# Reading an antibody interface with an AraC-type domain, edit by edit

A tryptophan on a β-strand marked this site, offering its broad indole ring to the antibody amid a scatter of charged side chains. It belonged to the target, an AraC-type arabinose-binding/dimerisation domain-containing protein from a marine metagenome. All structures and binding changes here were computed, not measured.

Target: MERYYLLFRHRPNWFPFNILIHRMLDNDHGEGVHNHTCPYITIILKGGYWETTSKGKFWRKPGYIGFRSADHLHRVDLEKNVNTMTLFIPGPFGTRKTKRADYKTNF

Starting antibody Fv: VH: QVQLVQSGAEVKKPGASVKVSCKGSGYTDTDRDVHWVRQAPGQRLEWIGEILALFGKKRYNQKFKGRVTLTVDISASTAYMELSSLRSEDTAVYYCAREEYGYPFQFIWGQGTLVTVSS VL: DVVMTQSPLSLPVTPGEPASISCRSSQSLQNAKNYNALNWYLQKPGQSPQLLIYGASNRDSGVPDRFSGSGSGTDFTLKISRVEAEDVGVYYCMQYAQEPLTFGQGTKVEIK

Co-folded model of the target and the binder:
């Protein structure tokens, strides 16, 4: 994954958000999110990806807007020859603690 | 590497149930989906449903709704498909298929389980 | 349900000659400009299906380069540039753009 910082390379702790572009490479595989010190917004600009959540498996197209809490559990899978770019907007620092994903499921 | 080993062939009477097991060997990533597919003699492959082991979410082909139950025992690395109210038309080879890690809908298949429904 | 139609259903070939299998879907399988939700599987005699081509045009690891997939939207083709004896079996296209997942009828490739 390549990150392009549009606002701050190093965000001041007092500033309420940042803006990044993520370039997701076609052989990268997203696992559950590990760095959730804050809620965030992600917007698919180009390409797309498969997102697996507790609600199902979805192909997310350009224009998709995800509002994510730090507790959001998902898996992202990329497709070969589909270069995916997202706009990533993390919120304020210290709004909540990050919790590790729990992979145990209730069957 | 992942290998899927299914339970052996079964012969059932109409109205009975069958439960086919699908055990993963080697390292098994339990957050990957397990699909079930069947092939009746002279017919095309037919998708039965899937289970998302990580979330416990189950999705069924409506053709089998109410007759099929998919489950997973994570500690045993084993998926199960139970088909109830069997009819002669349910005679088929039943396959489990696991998505390759990082590649949705790219299946690694079990060896198949012949289920024969006869009077 | 998305209906998948293969042609031909039976394809006798001479070893070393090319083969071509068509797959048509009743709805577009295109999820992105360069991505169609279609896979090709080969079921060799006495074996379970194995993946050949994913996303319409990408060879799975270890699949010989004599296999190629092409097409977009509703029309797809699998080509074998030079058929070998080990290529016999039934070839299936499968769509995964929407549930339920659906397969073509299969194309039986055999040596004459």
């Amino acid at each position: 994954m390549e990150r392009y910082y549009l606002l701050f390379r190093h965000r001041p702790n007092w500033f309420p958000f940042n803006i990044l572009i993520h370039r997701m490479l076609d052989n990268d595989h997203g696992e559950g999110v590990h760095n959730h010190t804050c809620p965030y917004i992600t917007i698919i600009l180009k390409g797309g990806y498969w997102e697996t959540t507790s609600k199902g498996k979805f192909w997310r197209k350009p224009g998709y807007i995800g509002f994510r809490s730090a507790d959001h559990l998902h898996r992202v899978d990329l497709e070969k020859n589909v270069n995916t770019m997202t706009l990533f907007i993390p919120g304020p620092f210290g709004t909540r603690k990050t919790k590790r994903a729990d992979y145990k499921t209730n069957f | 590497q992942v290998q899927l080993v299914q339970s052996g062939a079964e012969v059932k009477k109409p109205g009975a149930s069958v439960k086919v097991s699908c055990k993963g060997s080697g390292y098994t990533d339990t957050d990957r989906d397990v699909h079930w597919v069947r092939q009746a003699p002279g017919q095309r492959l037919e998708w039965i449903g899937e289970i998302l082991a990580l979330f416990g979410k189950k999705r069924y082909n409506q053709k089998f709704k109410g007759r099929v139950t998919l489950t997973v025992d994570i500690s045993a690395s084993t998926a199960y498909m139970e088909l109830s109210s069997l009819r002669s038309e349910d005679t088929a080879v039943y396959y489990c298929a696991r998505e390759e890690y990082g590649y949705p809908f790219q299946f690694i298949w079990g060896q198949g389980t012949l289920v024969t429904v006869s009077s | 349900d998305v209906v998948m139609t293969q042609s031909p259903l039976s394809l006798p070939v001479t070893p070393g000659e090319p083969a071509s299998i068509s797959c048509r879907s009743s709805q577009s399988l295109q999820n992105a400009k360069n991505y169609n939700a279609l896979n090709w599987y080969l079921q060799k005699p006495g074996q379970s299906p194995q993946l050949l081509i994913y996303g319409a045009s990408n060879r799975d690891s270890g699949v010989p380069d004599r296999f190629s997939g092409s097409g977009s939207g509703t029309d797809f083709t699998l080509k074998i540039s030079r058929v070998e004896a080990e290529d016999v079996g039934v070839y299936y296209c499968m769509q995964y753009a929407q549930e339920p997942l659906t397969f073509g009828q299969g194309t039986k490739v055999e040596i004459k």

HC and LC denote the binder's heavy and light chains, and numbering is sequential along each chain. At the start, HC Pro104, HC Phe105 and LC Tyr96 lay against target Trp50, while HC Asp33, Glu50 and Glu99 formed salt bridges with target Lys57.

## 1. HC Gly102→Arg + LC Tyr35→Phe

HC Gly102→Arg + LC Tyr35→Phe went down as a predicted improvement on the running best, here the starting design. In CDR-H3, the glycine had offered only a backbone hydrogen bond to target His29. Arginine made one to target Asn27, hydrogen-bonded to the backbone of target Val76 and formed a salt bridge with target Asp77, though it also lay against the like-charged target Arg75.

In CDR-L1, removing the tyrosine hydroxyl cost hydrogen bonds to target Trp50 and Glu79, but the ring nestled among target Trp50, Trp59, Glu79 and Val82. Either edit could have supplied the gain, and both were carried forward.

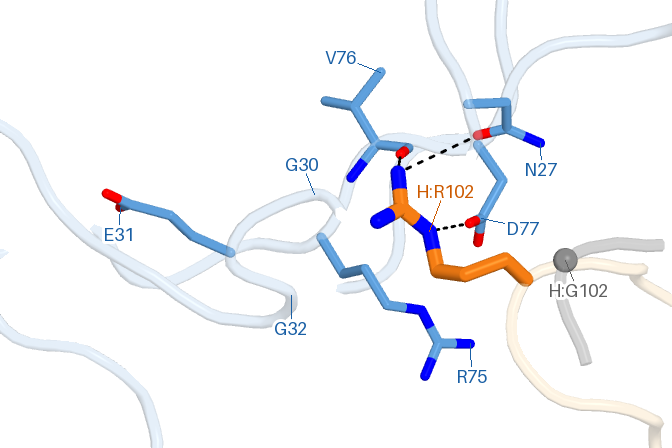
HC Gly102→Arg near target Asn27, Arg75, Val76 and Asp77, with the old side chain gray, the new one orange and target residues blue. In every panel, a dashed line is a polar contact in that particular model; only those that persist from model to model count as bonds in the text.

## 2. HC Pro104→Lys + LC Asn31→Trp

When the binder carried HC Pro104→Lys + LC Asn31→Trp, its predicted affinity fell sharply. The CDR-H3 proline had rested against target Trp50, Lys57 and Asp77, and the CDR-L1 asparagine against target Trp59. The mutant could not be placed reliably, so its contacts were unknown. A positive charge beside target Lys57 and extra bulk beside target Trp59 were both plausible liabilities. Neither edit was kept.

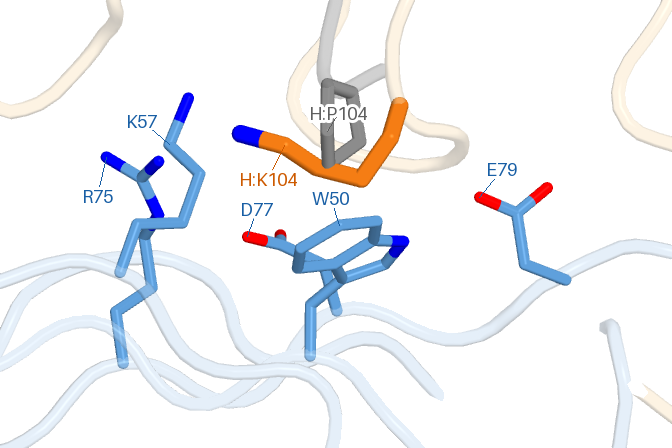
HC Pro104→Lys with target Trp50, Lys57 and Asp77.

## 3. LC Asn58→Tyr + LC Tyr96→Met

Benchmarked against the running best, LC Asn58→Tyr + LC Tyr96→Met ranked lower for predicted binding and was dropped. In CDR-L2, tyrosine settled against target Asn81, which asparagine had only grazed. In CDR-L3, methionine hardly reached target Trp50, where the old ring had packed. Trading an aromatic contact for a loop contact may have been a poor exchange, although HC Arg102 also lost its hydrogen bond to target Val76.

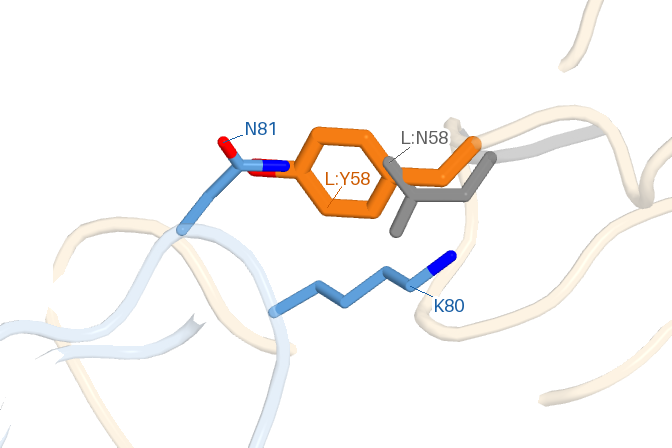
LC Asn58→Tyr beside target Lys80 and Asn81.

## 4. LC Phe35→Leu + LC Tyr54→Arg

The modelled affinity of LC Phe35→Leu + LC Tyr54→Arg came out behind the running best. Leucine retained the contacts with target Trp59, Glu79 and Val82 but lost Trp50. At LC framework position 54, arginine replaced a glancing contact with target Lys80 with a salt bridge to target Glu79. That complementary charge was not enough to carry the pair, and both edits were set aside.

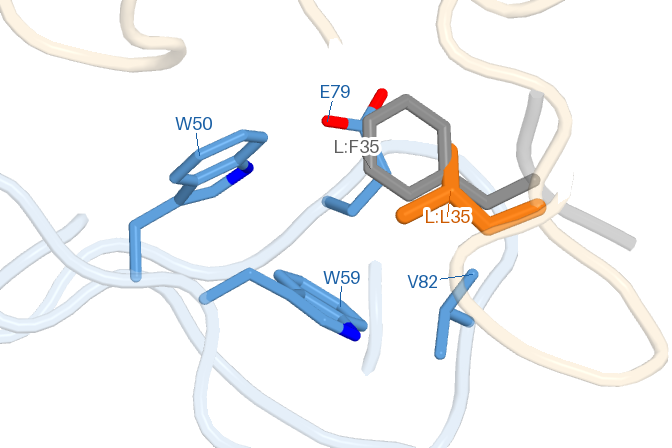
LC Phe35→Leu among target Trp50, Trp59, Glu79 and Val82.

## 5. LC Asn31→Trp

Per the model, LC Asn31→Trp probably lowered affinity, and it was not retained. Like asparagine, tryptophan lay against target Trp59 and made a backbone hydrogen bond to it, so the larger ring found no new partner. Elsewhere, HC Arg102 left target Arg75 and Val76 and paired with target Asp26. The bulk may have disturbed the wider fit. The loss was milder than in mutant 2, suggesting that HC Lys104 had added harm there.

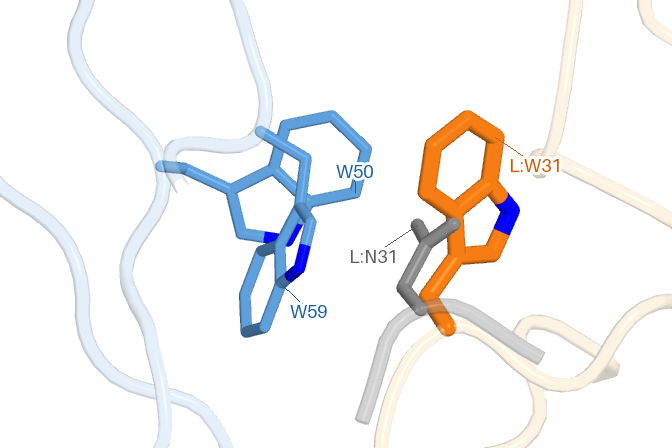
LC Asn31→Trp next to target Trp50 and Trp59.

## 6. LC Phe35→Met

Checked in silico, LC Phe35→Met looked like a major downgrade and was discarded. Phenylalanine had spanned target Trp50, Trp59, Glu79 and Val82, whereas the methionine mutant yielded no trustworthy binding arrangement. A flexible chain may have fitted that surface less readily, but there were no contacts to confirm this.

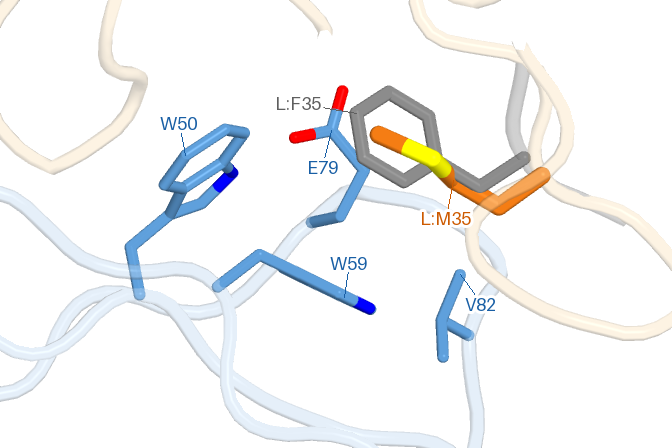
LC Phe35→Met with target Trp50, Trp59, Glu79 and Val82.

## 7. HC Asp31→Tyr + HC Glu99→Asp

HC Asp31→Tyr + HC Glu99→Asp registered as a computed regression from the running best. The CDR-H1 tyrosine preserved a backbone hydrogen bond to target Arg75, adding contact with target Val33 and a hydrogen bond to target Arg100. In CDR-H3, aspartate, one methylene shorter than glutamate, lost the salt bridge to target Lys57, and the binder shifted on the target. Insufficient reach was a reasonable explanation, though it was not isolated. Neither edit went forward.

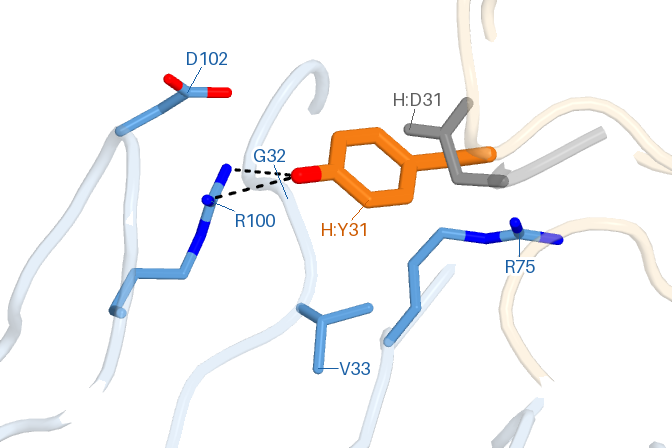
HC Asp31→Tyr near target Val33, Arg75 and Arg100.

## 8. LC Asn31→His + LC Phe35→Met

With LC Asn31→His + LC Phe35→Met in the binder, expected affinity fell, leaving the running best in place. Histidine maintained the interactions with target Trp59 and also reached target Trp50. Methionine this time touched the same residues as phenylalanine, so the edited positions did not explain the decline, although nearby LC Ala32 lost contact with target Val82. The penalty was smaller than for methionine alone, hinting that these CDR-L1 positions influenced each other.

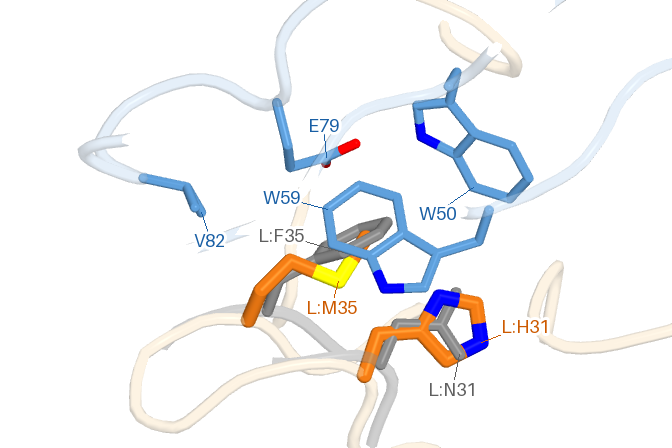
LC Asn31→His + LC Phe35→Met beside target Trp50, Trp59, Glu79 and Val82.

## 9. HC Lys58→Gly

Compared with the running best, HC Lys58→Gly ranked higher for predicted binding and was carried forward. Neither residue at this CDR-H2 position made lasting contact with the target, so the effect was presumably indirect. Neighbouring HC Arg59 now leaned on target Gly56, while HC Arg32 took over from HC Arg102 in contacting target Arg75 and pairing with target Asp77. Glycine's backbone freedom, or the removal of a positive charge, may have let the loops settle differently.

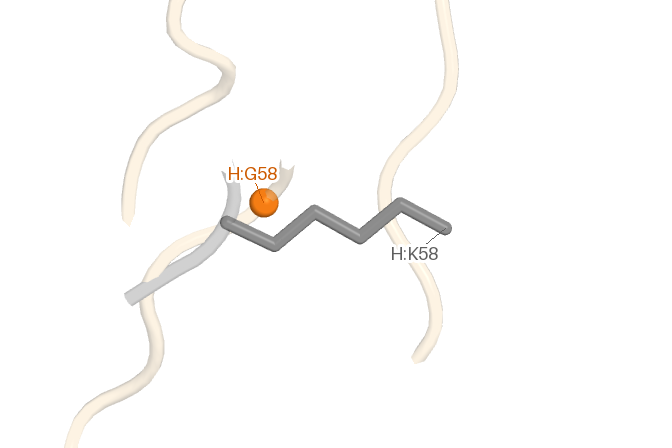
HC Lys58→Gly, with no target residue near enough to be drawn.

## 10. LC Phe35→Ala

The computed affinity of LC Phe35→Ala came out about even with the running best, so phenylalanine stayed. Alanine touched only target Glu79, giving up target Trp50, Trp59 and Val82. Possibly in compensation, LC Tyr96 gained packing and a hydrogen bond with target Glu79, and HC Leu52 met target Lys57. The ring therefore appeared dispensable in this background, which argued against blaming the leucine and methionine results simply on lost aromatic packing.

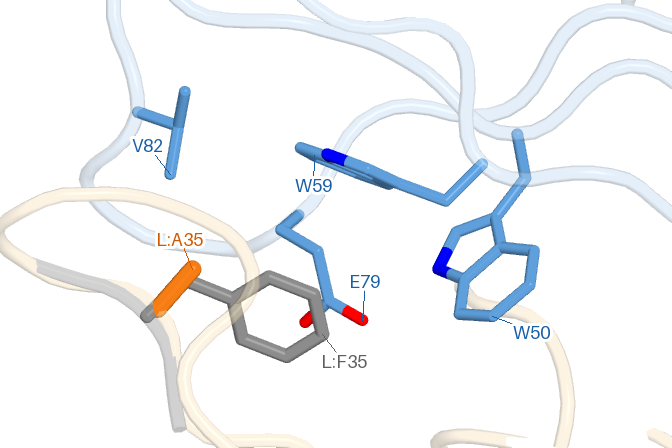
LC Phe35→Ala facing target Trp50, Trp59, Glu79 and Val82.

## 11. HC Thr30→Lys

According to the model, HC Thr30→Lys probably did little to affinity. Neither threonine nor lysine engaged the target consistently from this CDR-H1 position, so the added charge apparently had no partner. The edit was not adopted.

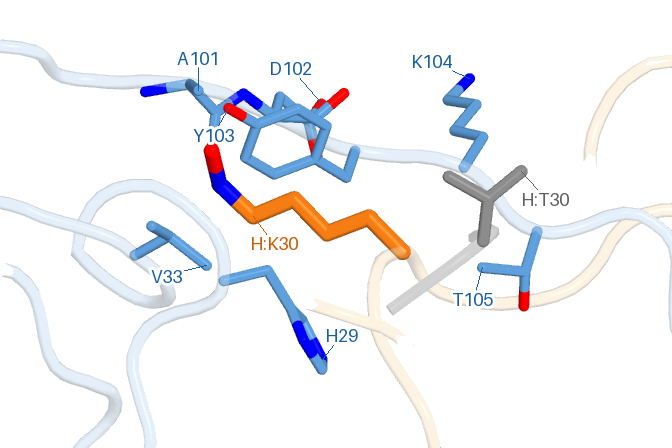
HC Thr30→Lys, with the old binder laid onto the new pose, near target His29, Val33 and Asp102.

## 12. HC Phe55→Tyr + HC Tyr101→Phe

Tested in silico, HC Phe55→Tyr + HC Tyr101→Phe looked like a wash. The CDR-H2 tyrosine stayed against target Thr53 and Ser54, lost target Thr52 and hydrogen-bonded to the backbone of target Leu73. Such a bond may only repay the cost of stripping water from a hydroxyl. In CDR-H3, either ring at HC position 101 merely skimmed target Gly30 and Arg75. The running best stood.

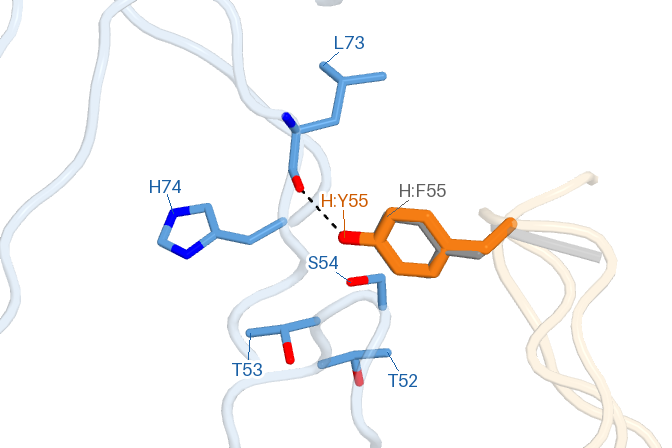
HC Phe55→Tyr alongside target Thr52, Thr53, Ser54 and Leu73.

## 13. HC Pro104→Met + LC Asn31→Leu

HC Pro104→Met + LC Asn31→Leu marked a predicted improvement on the running best, and both edits were kept. In this background, proline had contacted target Trp50 and Asp77; methionine also reached target Lys57. Leucine preserved the packing and backbone hydrogen bond with target Trp59 and added target Trp50.

HC Asp33, Glu50 and Leu52 also closed around target Lys57, although HC Asp31 lost a salt bridge to target Arg75. Better nonpolar coverage of the indole and the lysine's hydrocarbon stem plausibly helped, but the credit belonged to the pair.

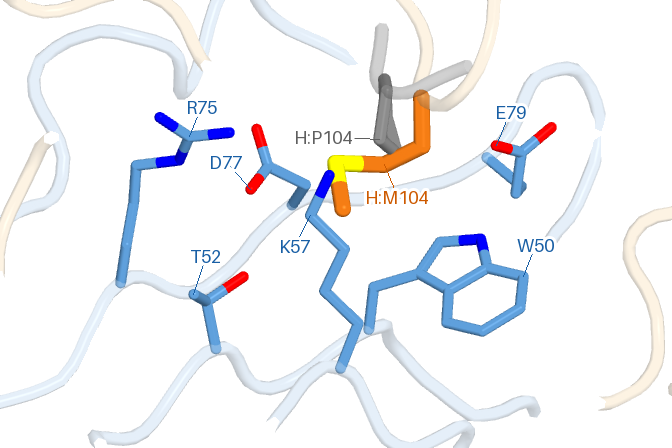
HC Pro104→Met among target Trp50, Lys57 and Asp77.

## 14. HC Tyr103→Arg

When the binder carried HC Tyr103→Arg, its predicted affinity held roughly steady. The CDR-H3 tyrosine had lain against target Asp26, Glu79 and Lys80, with a hydrogen bond to Asp26. Arginine found no stable partner despite those acids. The binder shifted, and HC Arg102 regained its bonds to target Val76 and Asp77, perhaps offsetting the loss. Tyrosine was retained.

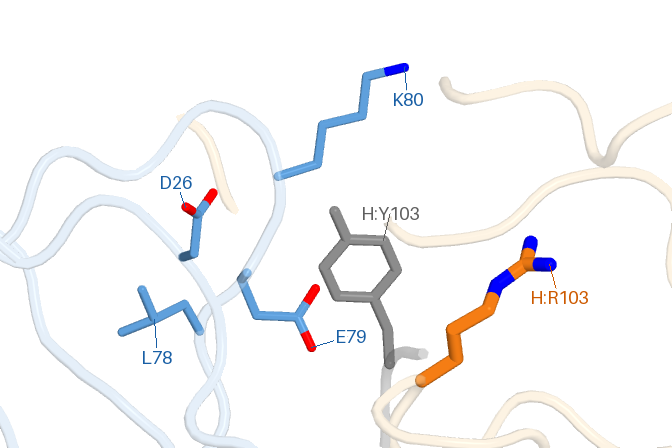
HC Tyr103→Arg near target Asp26, Glu79 and Lys80.

## 15. HC Phe55→Tyr + LC Tyr96→Ser

Set beside the running best, HC Phe55→Tyr + LC Tyr96→Ser ranked about equally for modelled binding and was not kept. The new tyrosine again exchanged some packing for a hydrogen bond to the backbone of target Leu73, while serine largely gave up the old ring's contact with target Trp50. A new salt bridge between HC Glu99 and target Arg75 may have compensated. The result cautioned against attributing mutant 3's decline solely to losing LC Tyr96.

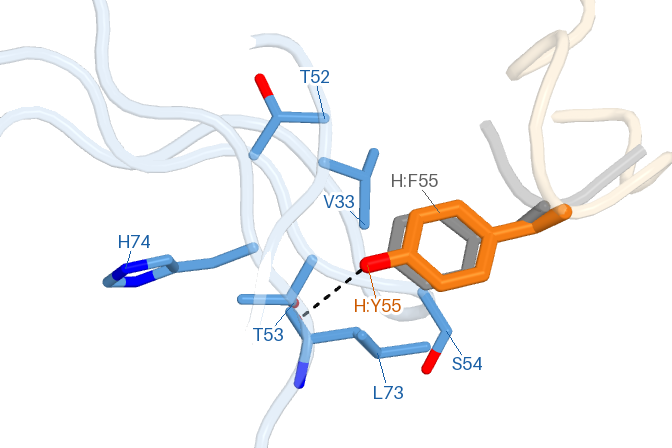
HC Phe55→Tyr with target Thr52, Thr53, Ser54 and Leu73.

## 16. HC Asp33→Tyr + LC Tyr54→Gln

The predicted affinity of HC Asp33→Tyr + LC Tyr54→Gln trailed the running best, and the pair was dropped. The CDR-H1 tyrosine rested against target Thr52 and Lys57 but could not replace aspartate's salt bridge, and HC Glu50 and Leu52 lost their packing against that lysine. Glutamine swapped contact with target Lys80 for a hydrogen bond to target Glu79. As in mutant 7, weakening the acidic cluster was a likely but unisolated cause.

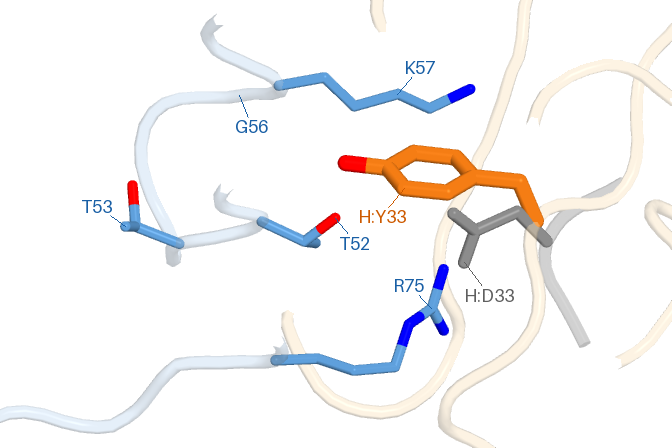
HC Asp33→Tyr beside target Thr52, Lys57 and Arg75.

## The overall best and what the target favored

Mutant 13 was the overall best, ranking far above the start for predicted binding, with moderate confidence in its modelled interface. It carried HC Lys58→Gly + HC Gly102→Arg + HC Pro104→Met + LC Asn31→Leu + LC Tyr35→Phe.

Final Fv: VH: QVQLVQSGAEVKKPGASVKVSCKGSGYTDTDRDVHWVRQAPGQRLEWIGEILALFGKGRYNQKFKGRVTLTVDISASTAYMELSSLRSEDTAVYYCAREEYRYMFQFIWGQGTLVTVSS VL: DVVMTQSPLSLPVTPGEPASISCRSSQSLQLAKNFNALNWYLQKPGQSPQLLIYGASNRDSGVPDRFSGSGSGTDFTLKISRVEAEDVGVYYCMQYAQEPLTFGQGTKVEIK

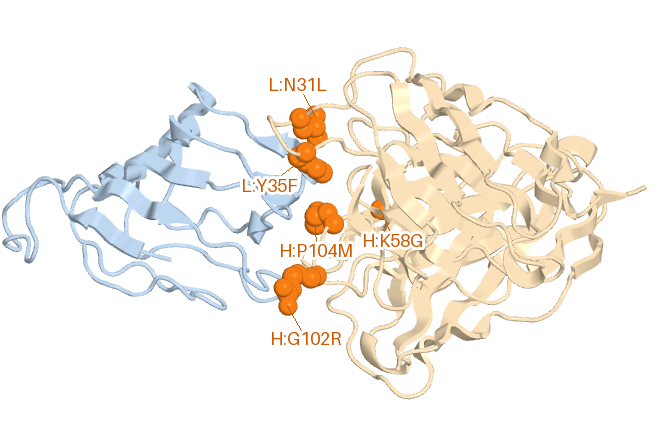
The whole final complex, with the target pale blue, the binder pale orange and side chains that differ from the start as orange spheres.

The predictions favored acids with enough reach around target Lys57, supplied by HC Asp33, Glu50 and Glu99. They also favored nonpolar cover for target Trp50 and Trp59, with HC Met104 and LC Leu31 working alongside HC Phe105. LC Phe35 and Tyr96 extended that cover, although each could be made small in a particular background at little predicted cost. HC position 55 accepted either phenylalanine or tyrosine against target Thr53 and Ser54. Glycine was preferred to lysine at HC position 58 without any steady contact, while HC Arg102 was supported only as part of a pair.

The changes to avoid, on these predictions, were tryptophan at LC position 31 and methionine at LC position 35. With less certainty, because each came with another edit, the same applied to lysine at HC position 104 and to shortening or removing the acids around target Lys57.